The target is a DUF177 domain-containing protein from Verrucomicrobiota.

Target sequence: MKKHLVIDLASLPEEGKSFAGELSQEIFDLPEGDAQPVGPLVYDLWVQRFSSELLLTGTLSAPFEFTCVRTLHPFVQTIHLEGAAVSVEIGREGELDVTEGLREEVLINFPVDPRCEEGDVPQKCEIDSRYLSVDKVPEDGLPTPPRAGSDDRWSALDKLKDQKDQL

Starting minibinder: NLEEELERYYAEKERRKERLLEVYSAPPSKYSREEREEAVRAFIVAMRRFLRALREYQRALRRQ

Predicted complex (target, then binder):
Amino acid sequence: MKKHLVIDLASLPEEGKSFAGELSQEIFDLPEGDAQPVGPLVYDLWVQRFSSELLLTGTLSAPFEFTCVRTLHPFVQTIHLEGAAVSVEIGREGELDVTEGLREEVLINFPVDPRCEEGDVPQKCEIDSRYLSVDKVPEDGLPTPPRAGSDDRWSALDKLKDQKDQL
Amino acid sequence: NLEEELERYYAEKERRKERLLEVYSAPPSKYSREEREEAVRAFIVAMRRFLRALREYQRALRRQ
Repeated sequence: MKKHLVIDLASLPEEGKSFAGELSQEIFDLPEGDAQPVGPLVYDLWVQRFSSELLLTGTLSAPFEFTCVRTLHPFVQTIHLEGAAVSVEIGREGELDVTEGLREEVLINFPVDPRCEEGDVPQKCEIDSRYLSVDKVPEDGLPTPPRAGSDDRWSALDKLKDQKDQL
Repeated sequence: NLEEELERYYAEKERRKERLLEVYSAPPSKYSREEREEAVRAFIVAMRRFLRALREYQRALRRQ
């Protein structure tokens, strides 16, 4: 499965062009302990050049396993962007790899407090009170969720550092 | 504070995205070419400002 979406600028019509496909889930490269992808990034984009920028508009979709902030159980939620918009600066080369821009847009749209009620297969975000009366109640044995995104969505995006964007 | 500044840039980027998508989905006669180009330019500028603010915020976190 491809790991890069590369746009050939010379072949890009002035009015733009459609690009649809999948990128390997490896592009997300998230720290252990954070949410993890469970499938590819699916994209369906209109790509058009405006001066020194490419504008990409359309849909982005990728499934992730999150930890529910209330139950601490894993669940799957697809991050689906029906109206995505990404701009990428054009460099000196005749082609542009836009993969990092797509990755960033998906990560920016992670839920701040993931809840299994919002998952692809919705679950109630409550611990059954009958289980709370048993000596093996999970609240004593459940770790605090270690995800940076559950505390501050911006800190979870540390991988957005791009050294050429530093001034 | 840097987090409040970042939230402002994010909100502006989201407003410009909503405008851009509205202009792109509208019937051809609703918006002029100039209006479409301005929506694109405004979004691009807002995205650059947001990304710059995000990287400044991340640099500040690393210094702590």

All structures and effects here are computed predictions, and no binding has been measured.

## Mutant 1

The binder takes two swaps, L to V at position 6 and R to K at position 48. L6 rests on target W154, and R48 forms a salt bridge with target E53. Engineered into the starting design, the pair preserves predicted binding, and the start remains the current lead. V6 still meets the tryptophan and K48 keeps the bridge, so conserving the chemistry appears sufficient.

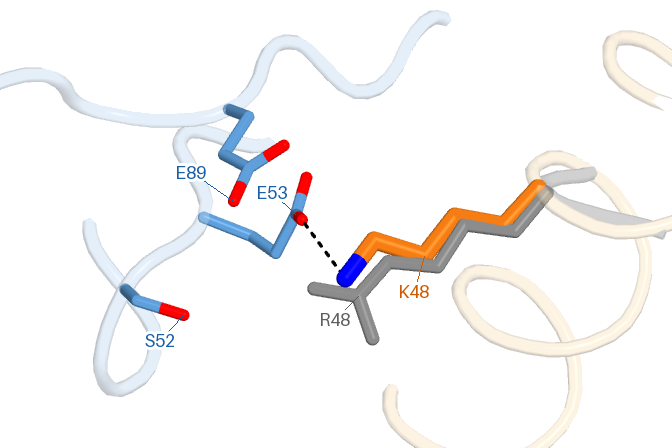
R to K at position 48 near target S52, E53 and E89, with the old side chain gray, the new one orange and target residues blue. Only one of the repeated predictions is pictured each time, with dashes for its possible hydrogen bonds; the text goes by what most predictions agree on, which may be fewer bonds.

## Mutant 2

The swaps are V to L at position 40, I to Y at 44 and R to Y at 48. V40 touches target F50 and L55, while I44 and R48 meet target E53. In silico, the trio should sharply lower affinity. No reliable pose emerges, possibly because larger side chains crowd the target's strands while the salt bridge is removed.

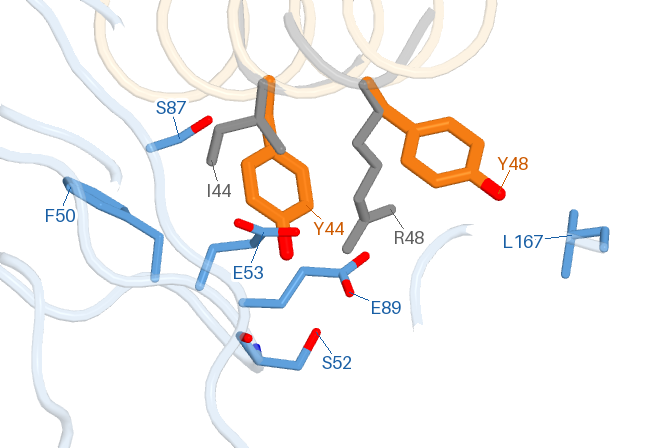
Both tyrosine swaps, overlaid on the earlier pose, near target F50, E53 and S87.

## Mutant 3

R to L at position 55 accompanies L to E at 61. R55 pairs with target E104, and L61 lies against target S155. This is probably a far worse binder. Its placement is uncertain, but leucine cannot form the salt bridge, and glutamate may be unwelcome beside the target's aspartate-rich loop.

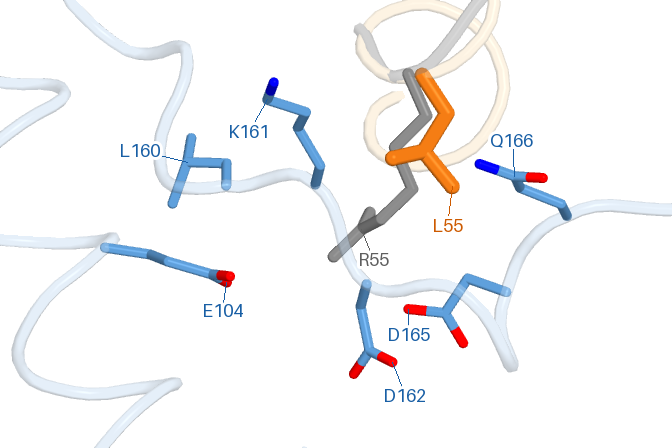
R to L at position 55, overlaid on the earlier pose, near target E104 and K161.

## Mutant 4

F to I at position 43 joins R to E at 48. F43 covers target L55, A85 and V86, and R48 bridges to target E53. With both installed, the binder is expected to be far inferior. It docks without confidence. Charge reversal probably repels target E53, and isoleucine may cover the hydrophobic patch poorly.

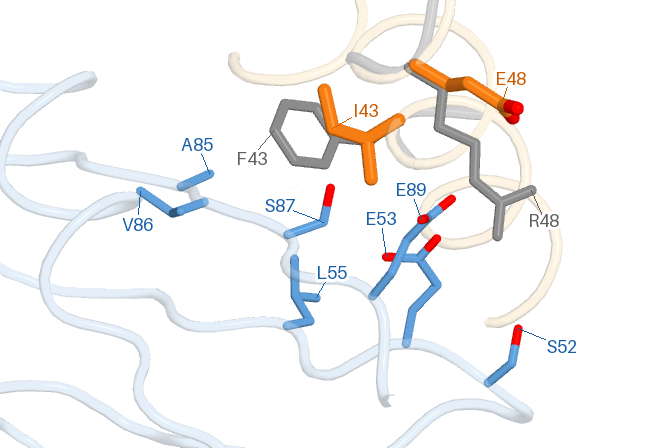
F to I at position 43 and R to E at 48, overlaid on the earlier pose, near target E53, L55 and A85.

## Mutant 5

This mutant combines F to I at position 43, R to I at 55 and Y to H at 57. F43 sits on the target's strands, R55 pairs with target E104, and Y57 contacts target W154 and hydrogen-bonds to D152. Against the target, it is predicted to perform far worse than the current lead. No dependable pose results, perhaps because separate anchors weaken together.

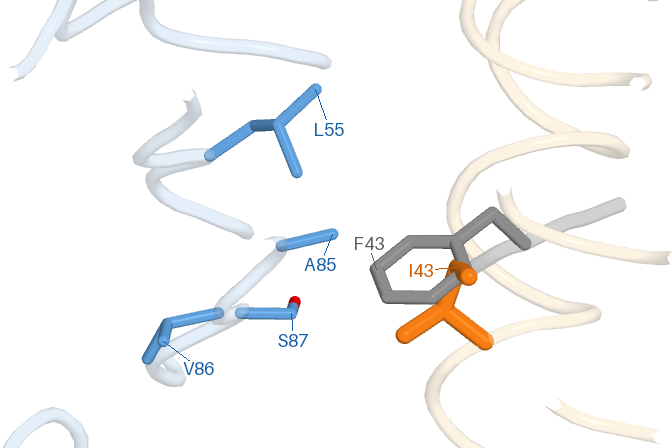
F to I at position 43, with target L55, A85 and V86.

## Mutant 6

The swaps are F to H at position 43, which covers target L55, A85 and V86, and F to I at 50, which touches target I108 and W154. Engineered into the current lead, they greatly loosen predicted binding. The complex is uncertain; these nonpolar surfaces may prefer phenyl rings to polar histidine or smaller isoleucine.

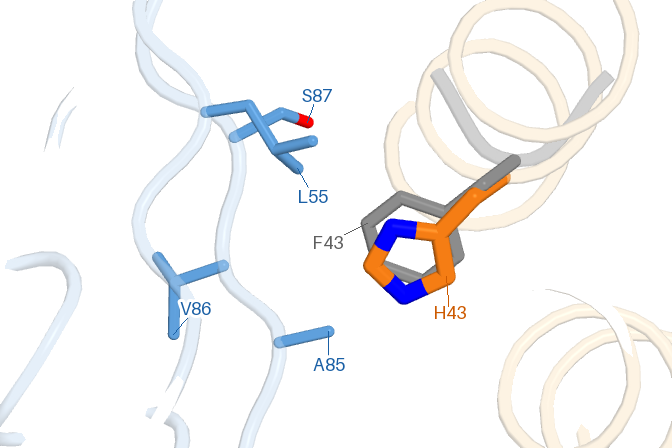
F to H at position 43, overlaid on the earlier pose, near target L55, A85 and V86.

## Mutant 7

K to Y at position 13 comes with I to W at 44. K13 grazes target E105, and I44 leans on target E53. In silico, affinity should fall steeply. No trustworthy pose remains. As in mutant 2, an aromatic at 44 may be too bulky, though neither mutant isolates it.

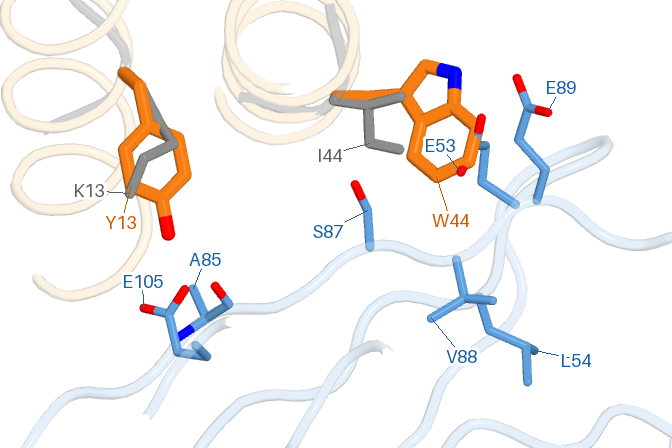
I to W at position 44 and K to Y at 13, overlaid on the earlier pose, near target E53, S87 and E105.

## Mutant 8

The swaps are K to R at position 17, which rests on target A85, and R to A at 48, the partner of target E53. The result is probably a much worse binder. It finds no convincing placement, and losing the salt bridge seems a likelier cause than the conservative swap at 17.

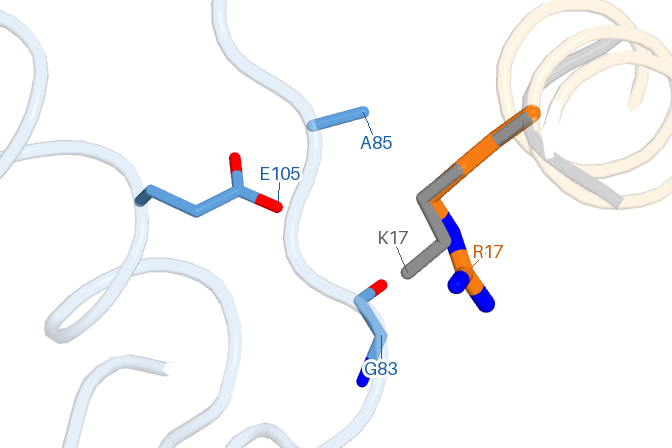
K to R at position 17, overlaid on the earlier pose, near target G83, A85 and E105.

## Mutant 9

V to L at position 40 accompanies F to M at 43. Both original residues touch target L55, with V40 also on target F50 and F43 on target A85 and V86. With these installed, the binder is expected to prove much weaker. Its pose is unreliable; this patch may need a small residue beside a flat, rigid ring.

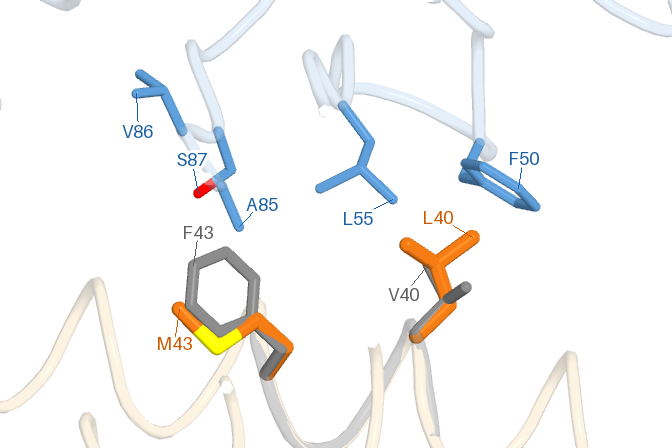
F to M at position 43 and V to L at 40, overlaid on the earlier pose, near target F50, L55 and A85.

## Mutant 10

L to M at position 6 joins R to N at 55, replacing residues that meet target W154 and E104, respectively. Against the target, the modelled mutant performs worse than the current lead. M6 keeps its contact, but N55 only brushes target K161, and binder E7 loses hold of target W154. Since position 6 tolerates valine, the missing salt bridge is the likelier cause.

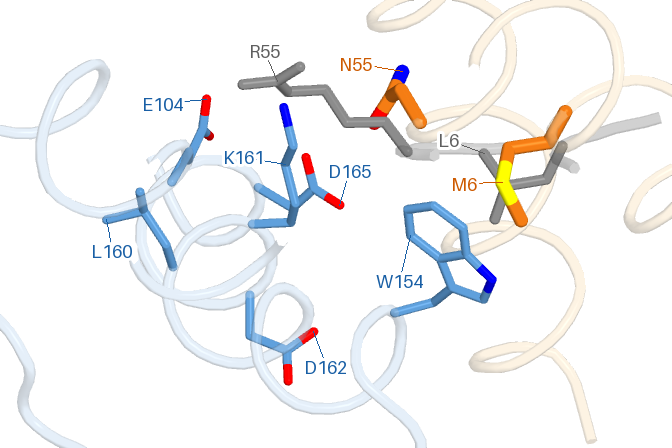
R to N at position 55 and L to M at 6, with target E104, W154 and K161.

## Mutant 11

The swaps are L to Y at position 21 and M to N at 47. L21 touches target G83, while M47 only skims target A85, V86, S87 and E105. Engineered into the current lead, they tighten predicted binding, and both carry forward.

Y21 spreads over target T57, G83 and A84 and hydrogen-bonds to the backbone of target G58 and A84. N47 hydrogen-bonds to target S87, and binder K17 to the backbone of target G83. Small target residues probably leave room for a ring and expose backbone to its hydroxyl, while asparagine's amide suits serine. Either swap could account for the gain.

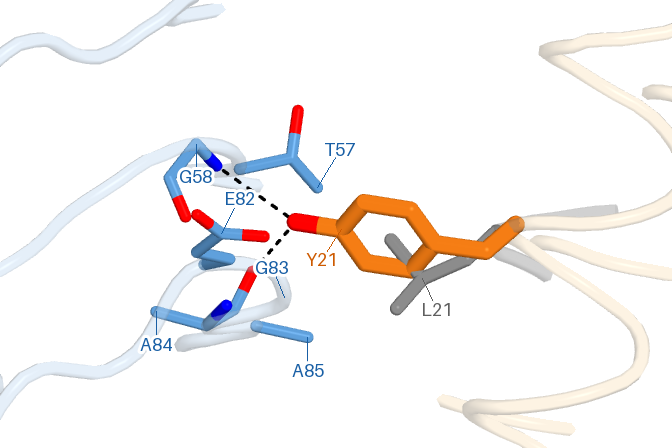
L to Y at position 21, with target T57, G58, G83 and A84.

## Mutant 12

E to F at position 7 comes with Q to L at 58. E7 hydrogen-bonds to target W154, and Q58 touches target D158 and K161. In silico, affinity should be about unchanged, and neither swap is kept. F7 lies against target R153 and W154, and L58 against target L157 and K161. Nonpolar contact may offset the hydrogen bonds lost at binder positions 7 and 57.

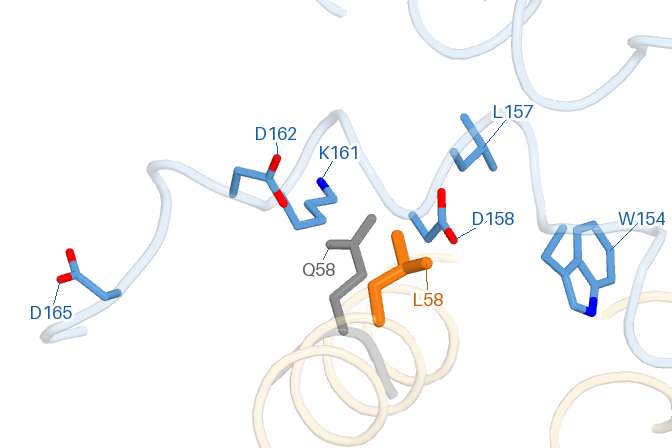
Q to L at position 58, with target L157, D158 and K161.

## Mutant 13

The swaps are E to R at position 3 and V to A at 40. E3 sits beside the like-charged target D152, and V40 touches target F50 and L55. The change is probably neutral, so the current lead stays. R3 forms a salt bridge with target D152, while A40 retains only target F50. The effects may cancel, or both may be small.

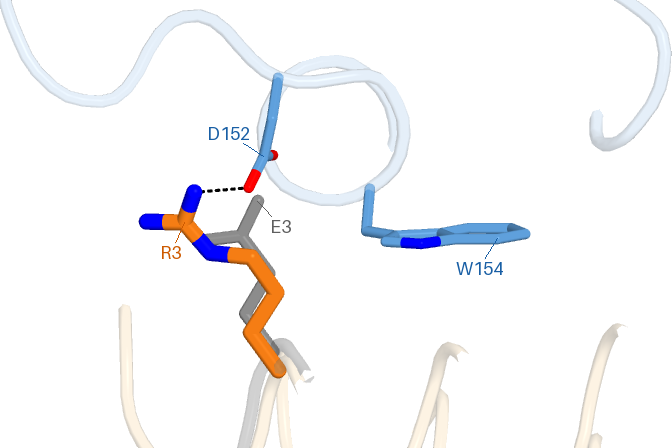
E to R at position 3, with target D152 and W154.

## Mutant 14

V to F at position 40 joins F to I at 50. Binder V40 meets target F50 and L55, and the binder's own F50 meets target W154. With both installed, the binder is predicted to be far inferior. No credible pose forms. Crowding at 40 would echo mutants 2 and 9, and a missing ring at 50 would echo mutant 6.

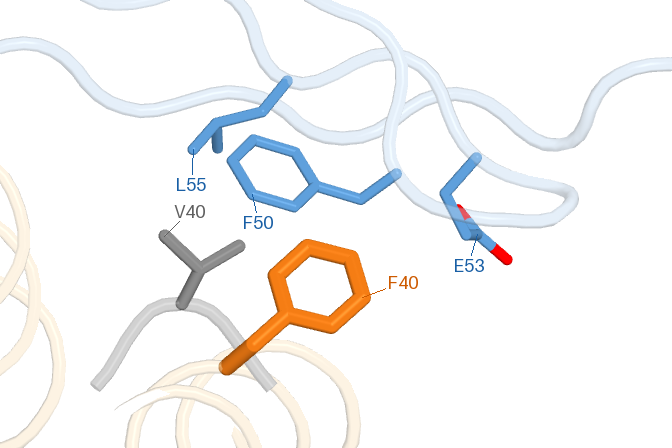
V to F at position 40, with target F50, E53 and L55.

## Mutant 15

This mutant carries E to I at position 7, K to Q at 13 and L to A at 61. E7 hydrogen-bonds to target W154, K13 grazes target I108, and L61 rests on target S155. Its predicted performance against the target is far below the current lead's. The binder shifts: I7 touches target W154 without a hydrogen bond, Q13 remains marginal, and A61 has no lasting contact. Mutant 12 tolerates losing that bond, so shortening residue 61 may contribute.

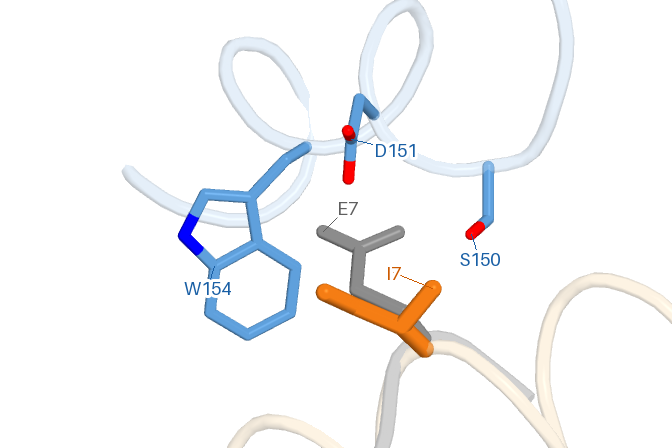
E to I at position 7 near target S150, D151 and W154, with the old binder overlaid on the new pose.

## Mutant 16

The swaps are Y to S at position 21, L to W at 51 and L to K at 61. Y21 bonds to the backbone of target G58 and A84, L51 hardly reaches target E104, and L61 touches target S155. Engineered into the current lead, they preserve predicted binding and are not kept. S21 disengages and K61 makes only glancing contact, but W51 covers target E104 and I108, and binder K13 bridges to target E105. These gains plausibly compensate for the tyrosine.

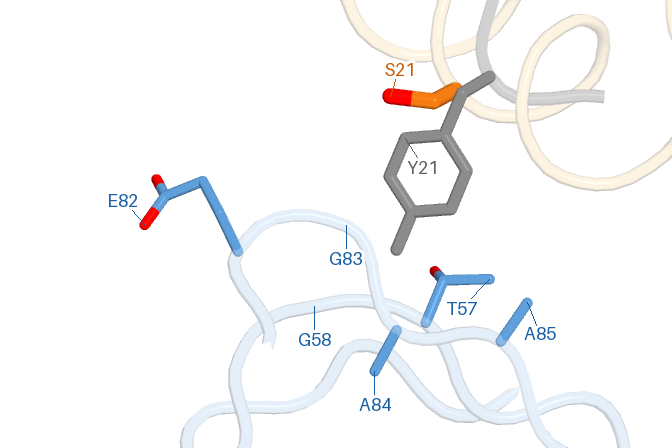
Y to S at position 21, with target T57, G58, G83 and A84.

## Mutant 17

E to D at position 7 comes with V to A at 40 and L to F at 51. E7 bonds to target W154, V40 touches target F50 and L55, and L51 skims target E104. In silico, the trio should raise affinity, and all three carry forward.

D7 keeps the hydrogen bond, A40 still meets target F50, and F51 lies across target E104 and I108. Binder K13 gains a salt bridge to target E105, although binder E14 also nears that acid. Mutants 13 and 16 hint that the ring at 51 matters most, probably by covering surface leucine misses, but it is never tested alone.

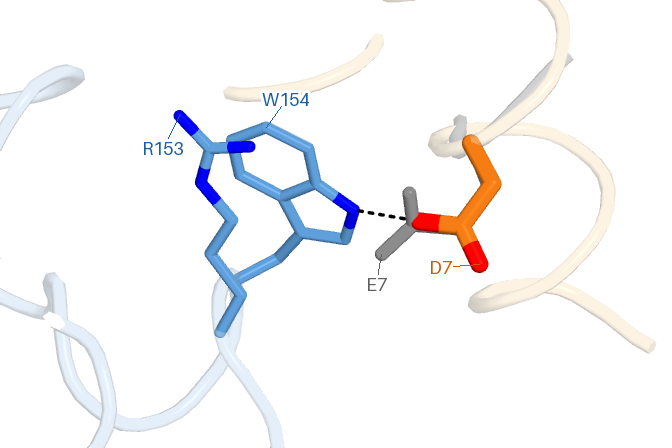
E to D at position 7, with target R153 and W154.

## Mutant 18

L to Q at position 6 joins R to K at 62. L6 rests on target W154, and R62 pairs with target D158. This is probably a neutral change, and neither swap is kept. Q6 still meets the tryptophan and K62 pairs with target D162 instead, suggesting tolerant positions. Binder K17 and Y21 lose some contacts, with no evident cost.

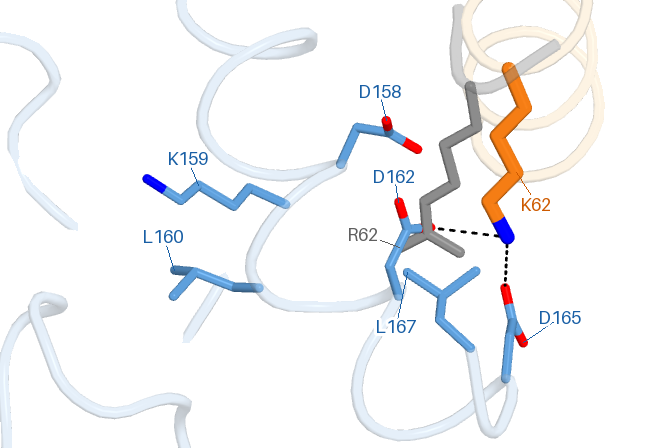
R to K at position 62, with target D158 and D162.

## What this target wants

The best design is mutant 17, predicted to bind better than the start. It carries D7, Y21, A40, N47 and F51, and its interface is confidently modelled.

Final sequence: NLEEELDRYYAEKERRKERLYEVYSAPPSKYSREEREEAARAFIVANRRFFRALREYQRALRRQ

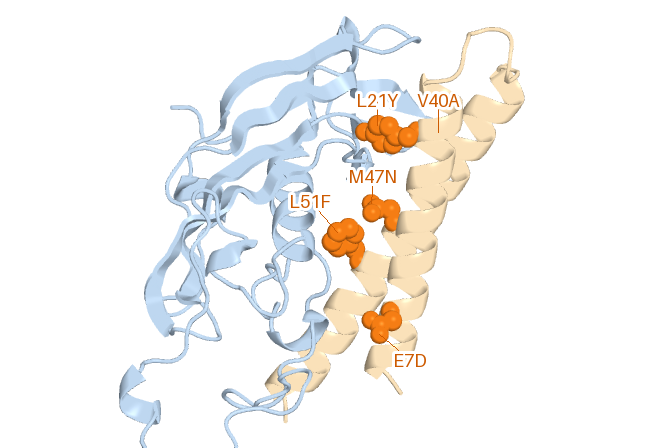
The final complex, with the target pale blue, the binder pale orange and side chains that differ from the start as orange spheres.

Because swaps come in groups, each positional preference is an inference. The predictions favor binder aromatics on the target's nonpolar patches: F43 on target L55, A85 and V86, F50 on target I108 and W154, and a ring at 51 over target E104 and I108. They also favor hydrogen-bonding side chains, with Y21 reaching the target backbone and N47 reaching target S87. Binder Y10, L54 and Y57 surround target W154 in both the first and final designs.

Positive charge is favored at binder positions 48 (arginine or lysine) and 55 (arginine), opposite target E53 and E104. Position 40 does best small, whereas 3, 6, 58 and 62 accept the alternatives tried. The predictions argue against enlarging 40 or 44, replacing the phenylalanines at 43 or 50, removing the charge at 48 or 55 and, more tentatively, placing alanine or glutamate at 61.